# Mutating a minibinder against a bacteriocin immunity protein

The target, a bacterial bacteriocin immunity protein: MTVITKKDEKIAAAAAALGENFSPDEFVEKFKELHPKDWEKIERSFRKHERDTKPGKSHPMPEPSQYIKNALHVWAGKRK

The starting binder: QKSEKEIFEEISDMMGGSPAEIVEFFRKNDLEESLKIFEKQFENSPEMKRYFKIFKKVLKKKLAQ

Co-folded model of the target and the binder:
Amino acid sequence: MTVITKKDEKIAAAAAALGENFSPDEFVEKFKELHPKDWEKIERSFRKHERDTKPGKSHPMPEPSQYIKNALHVWAGKRK
Amino acid sequence: QKSEKEIFEEISDMMGGSPAEIVEFFRKNDLEESLKIFEKQFENSPEMKRYFKIFKKVLKKKLAQ
């Protein structure tokens, strides 16, 4: 179950707002601007993973910005 | 104790997709090239390296049928 509801739609909207030739960092900032509630959910999920991880262990959830970059990458790769 | 299925689902989610979306992504893209891109995100601890190895194993089975 993904953290972002309607993920493909929201990623497409942010990409469309940026147009051509944007960097992954520019995408993250636009996503945060257009979808602040989804960004908050990602941050809460990340903090929960950090909180729930025992000392000396690690968790698979990336930093929120990397999570969004991953989602962009998968979205772009599926469109080919 | 997490099962291989649970590990695949968790890693898929952290890669930005559902299990089905991730399989679709790897069917449409070069397998080894795409794995290399994501592997860096899991190399920082022995536990995450183990999770990614399991993810690769399960993925290859799914891609084979």

All structures and binding effects described here are computed predictions, not measurements.

## Trial 1: S45Q

Q: What does S45Q do in a binder loop?

A: It is predicted to be neutral. Serine hydrogen-bonds to target S58, whereas glutamine rests against S58 and bonds to the H59 backbone, apparently an even trade. The starting binder remains the parent sequence.

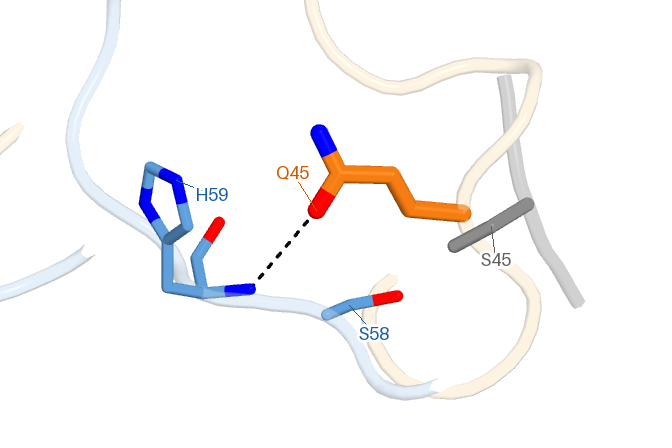
S45Q near target S58 and H59, with the old side chain gray, the new one orange and target residues blue. Only one of the repeated predictions is pictured each time, with dashes for its possible hydrogen bonds; the description keeps to bonds found in a majority of the models.

## Trial 2: E4D+Q41L

Q: How does E4D+Q41L compare with the parent sequence?

A: It ranks worse. In binder helix 3, L41 keeps glutamine's contact with target Q66 but cannot hydrogen-bond to N70. That loss is the likelier cause, since neither residue at binder position 4 steadily touches the target.

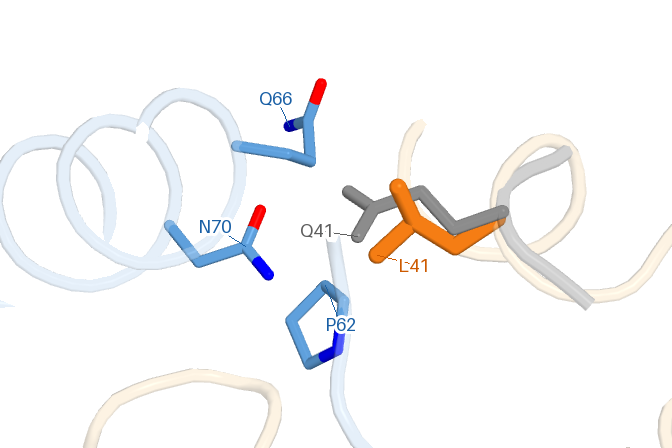
Q41L beside target P62, Q66 and N70.

## Trial 3: M15W+S18N+Q41S

Q: What follows from M15W+S18N+Q41S?

A: The combination is predicted to be deleterious. Tryptophan in helix 1 adds packing against target N70 and V74, and loop position 18 stays uninvolved. However, binder positions 14 and 41 both lose hydrogen bonds to target N70, which may outweigh the gain.

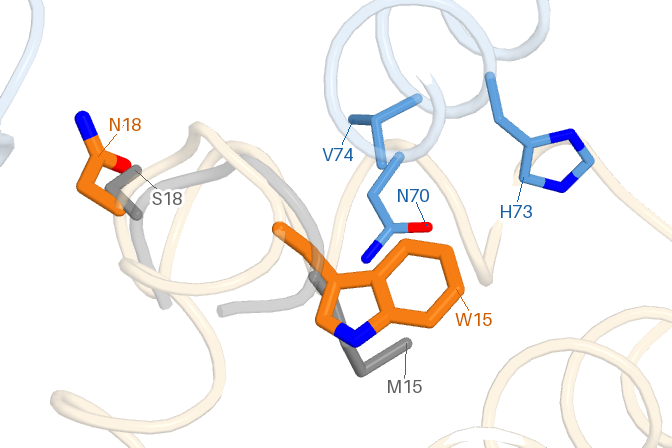
M15W+S18N with target N70, H73 and V74.

## Trial 4: E24K+K28R+E47H

Q: How does E24K+K28R+E47H fare?

A: It ranks worse. Helix 2 positions 24 and 28 keep their interactions with target K78, and position 47 still grazes target S58, so the contacts offer no explanation. Removing acids near target lysines may be unfavorable.

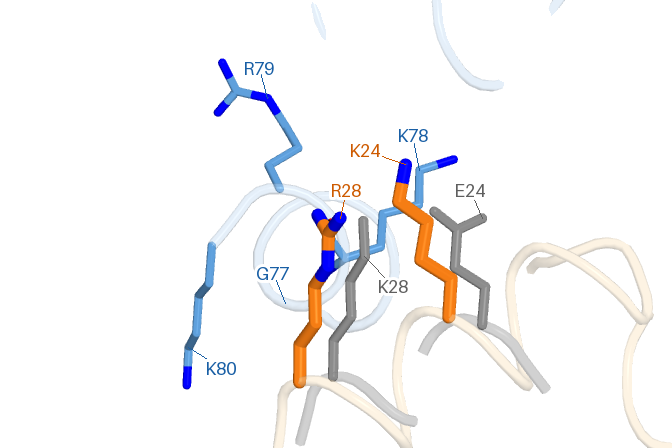
E24K+K28R near target G77, K78, R79 and K80.

## Trial 5: I22V+K28H+M48S

Q: What happens with I22V+K28H+M48S, in helices 2 and 4?

A: The design ranks worse. Valine loses target V74, histidine gives up the hydrogen bond to the target K78 backbone, and serine only skims the target's S58–P60 loop, where methionine packed. The shorter side chains probably lack reach.

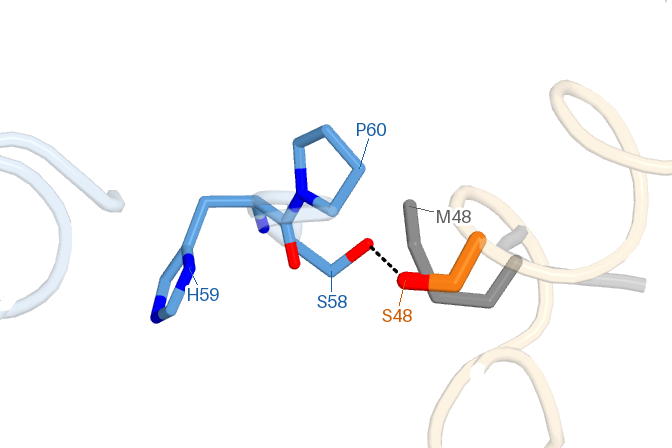
M48S beside target S58, H59 and P60.

## Trial 6: I37V+F38Y+E47S

Q: What is predicted for I37V+F38Y+E47S, in helices 3 and 4?

A: A deleterious effect. Tyrosine and serine add hydrogen bonds to target H73 and S58, respectively, while position 37 still only brushes H73. Lost packing may cost more: binder M14 leaves target P60 and M61, and binder E24 leaves target K78.

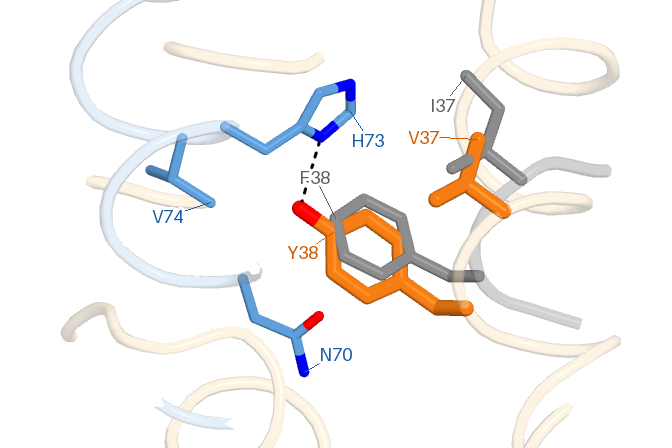
I37V+F38Y with target N70, H73 and V74.

## Trial 7: G17A+I22R

Q: Where does G17A+I22R rank?

A: Far worse than the parent sequence. Originally, the loop glycine grazes target K7 and the isoleucine sits against target V74. The mutant cannot be placed reliably, so its contacts are unknown. A long, charged arginine may suit nonpolar V74 poorly, though G17A could contribute.

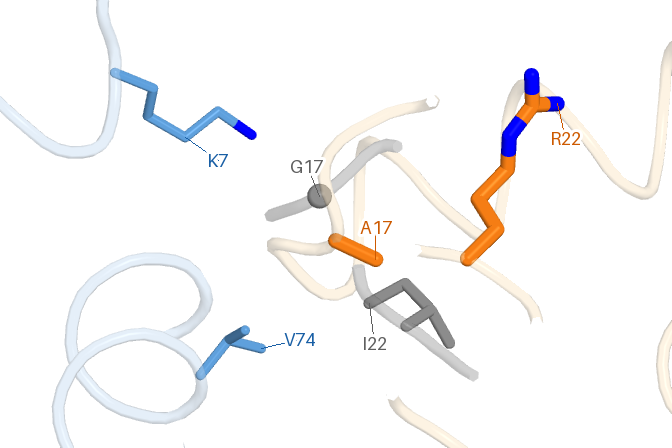
G17A+I22R with target K7 and V74.

## Trial 8: F25T+E47Q

Q: What does F25T+E47Q do?

A: It is predicted to be strongly deleterious. In helix 2, F25 covers target H73, V74 and G77. Threonine bonds to the V74 backbone but packs only against G77. Position 47 remains marginal, so the missing ring is the likelier cause.

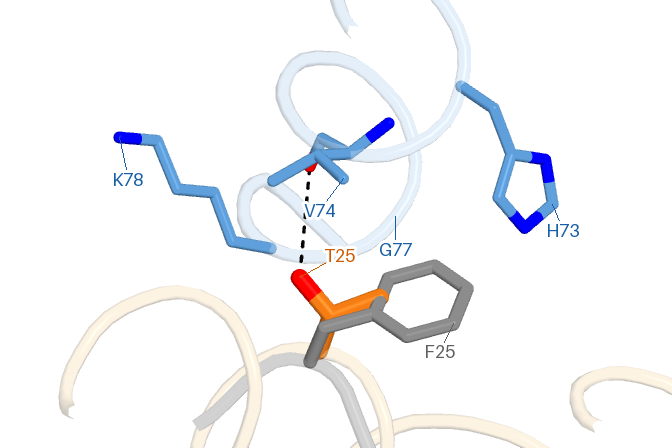
F25T beside target H73, V74, G77 and K78.

## Trial 9: N29Y+M48N

Q: How does N29Y+M48N fare?

A: It ranks worse. Loop position 29 trades a hydrogen bond to the target G77 backbone for packing and a bond to target K80. Asparagine at 48 keeps target P60 but replaces packing against S58 and H59 with hydrogen bonds. Such bonds compete with water and may not repay the losses.

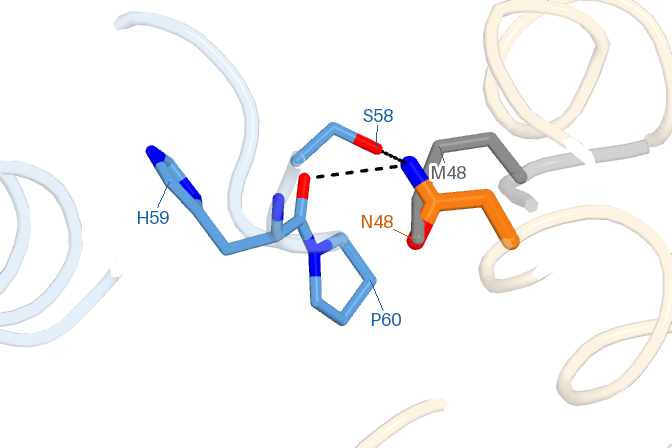
M48N near target S58, H59 and P60.

## Trial 10: D13L+I37F

Q: What follows from D13L+I37F?

A: The pair ranks better and gives the new parent sequence. Phenylalanine settles against target H73, which isoleucine hardly reached, suggesting favorable contact between rings. Leucine in helix 1, like aspartate, only brushes target M1, T2 and Y67. Either mutation could be responsible.

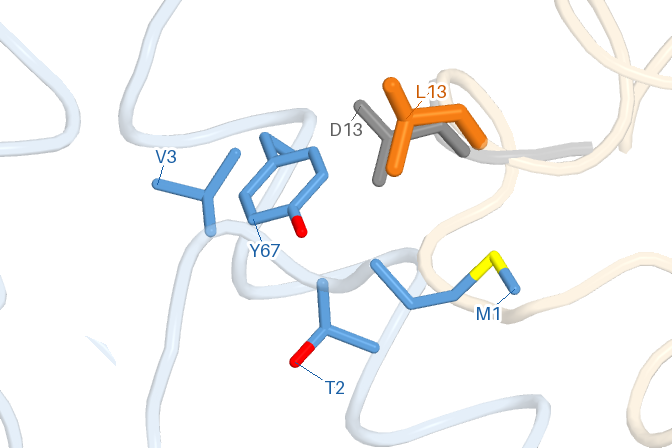
D13L with target M1, T2, V3 and Y67.

## Trial 11: G16A+L31I+E33T

Q: What happens with G16A+L31I+E33T?

A: It is predicted to be beneficial, and all three mutations carry forward. Loop residue 16 keeps its backbone hydrogen bond to target K7 and now nestles against Y67, N70 and A71. The added methyl plausibly fills a small gap. Helix 3 positions 31 and 33 make no lasting target contact, but could act indirectly.

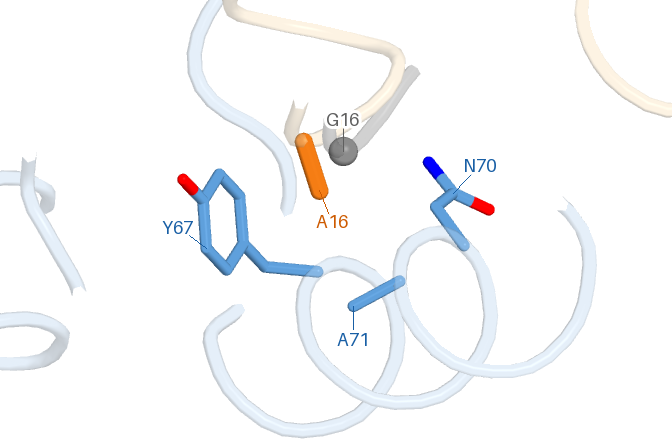
G16A beside target Y67, N70 and A71.

## Trial 12: L13N+E21D+Q41L

Q: Where does L13N+E21D+Q41L rank?

A: Worse than the parent sequence. In helix 2, the shorter D21 retains salt bridges to target K7 and K78 but loses packing against V74 and K78. Position 13 stays peripheral. Q41L again removes the hydrogen bond to target N70, a plausible cause shared with trial 2.

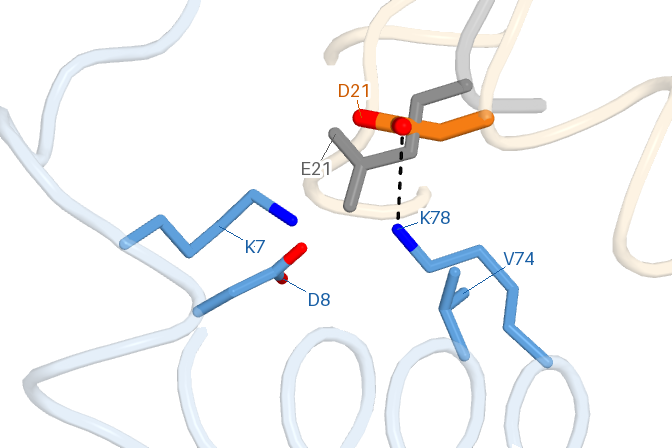
E21D near target K7, D8, V74 and K78.

## Trial 13: M14F

Q: What does M14F do in helix 1?

A: It ranks better and joins the parent sequence. Like methionine, phenylalanine lies against target P60 and P62 and bonds through its backbone to N70. Binder L13 also gains contact with P60. A flat, rigid ring may fit the prolines more snugly.

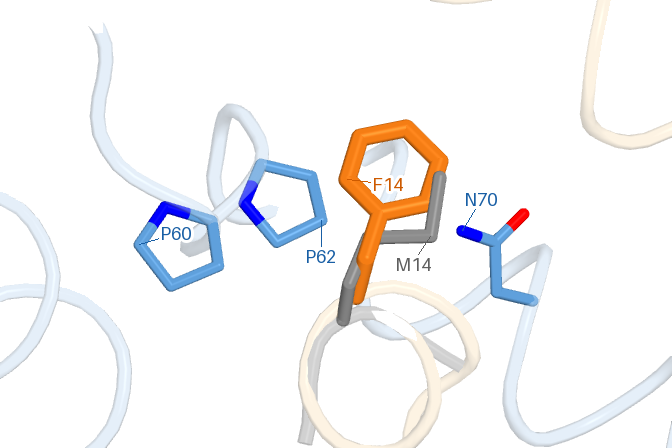
M14F beside target P60, P62 and N70.

## Trial 14: L13D+F25L+F37K

Q: How does L13D+F25L+F37K fare?

A: It ranks far worse. Aspartate loses target M1 and P60, and lysine scarcely reaches target H73. L25 keeps phenylalanine's partners with a smaller surface, while binder I22 loses target V74. Reduced nonpolar packing at several sites probably adds up.

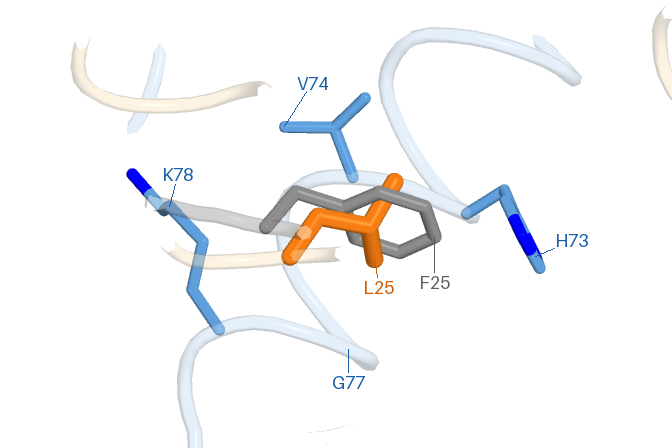
F25L with target H73, V74, G77 and K78.

## Trial 15: L13M+F37L

Q: What is predicted for L13M+F37L?

A: A deleterious effect. Methionine replaces leucine's packing against target M1 and P60 with glancing contacts. L37 still meets target H73, but without an aromatic ring. Hydrophobicity alone seems insufficient at one or both positions.

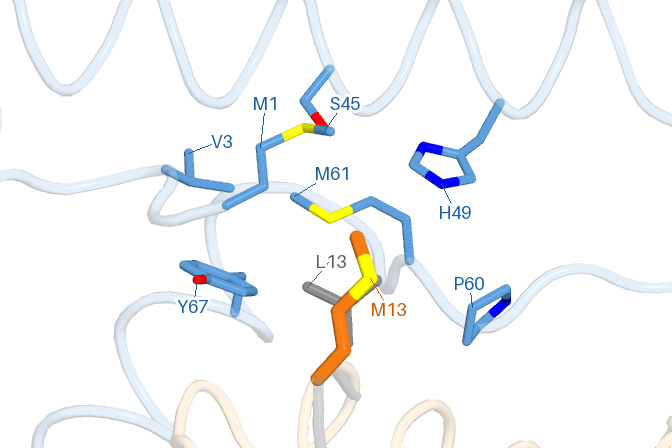
L13M near target M1, H49, P60 and Y67.

## Trial 16: E21H

Q: What follows from E21H?

A: The design ranks far worse. Glutamate forms salt bridges with target K7 and K78, despite the nearby acidic D8. Histidine, mostly uncharged, loses both and only grazes K78. This single mutation suggests that negative charge matters greatly here.

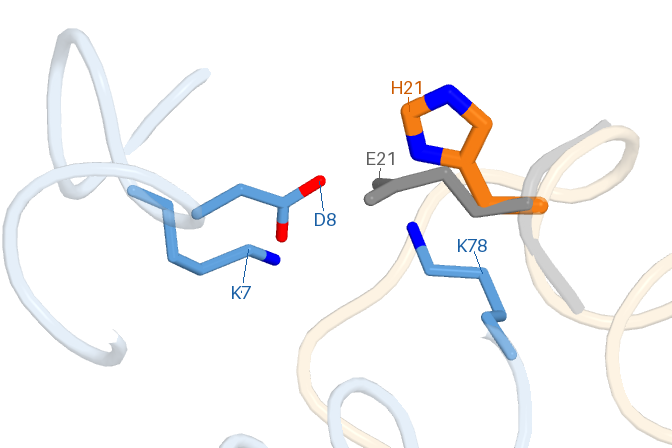
E21H beside target K7, D8 and K78.

## The resulting design

The best design carries D13L+M14F+G16A+L31I+E33T+I37F. It ranks far better than the start, and its interface is predicted with confidence.

Its sequence: QKSEKEIFEEISLFMAGSPAEIVEFFRKNDIETSLKFFEKQFENSPEMKRYFKIFKKVLKKKLAQ

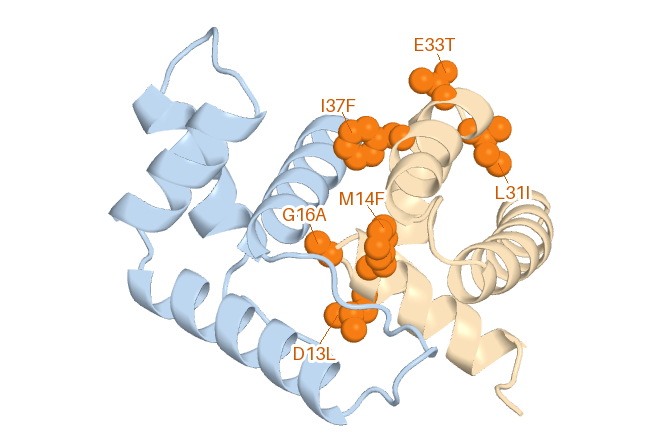
The final complex, with the target pale blue, the binder pale orange and side chains that differ from the start as orange spheres.

## What this target wants

The predictions favor an acid at binder position 21, between target K7 and K78, and phenylalanine at 14, against target P60 and P62. Single mutations support both choices.

Combined mutations give less certain support for aromatic rings at binder positions 25 and 37 around target H73, isoleucine at 22 against target V74, leucine at 13 near target M1 and P60, and alanine at 16 beside target Y67, N70 and A71. They also favor keeping binder Q41 for its hydrogen bond to target N70, F38 against target N70 and H73, and the long K28 and M48 to reach target K78 and the S58–P60 loop, respectively.

The predictions disfavor losing the charge at binder position 21 and, more tentatively, putting charge at 22 or 37, shortening side chains that reach the target, or trading nonpolar packing for extra hydrogen bonds.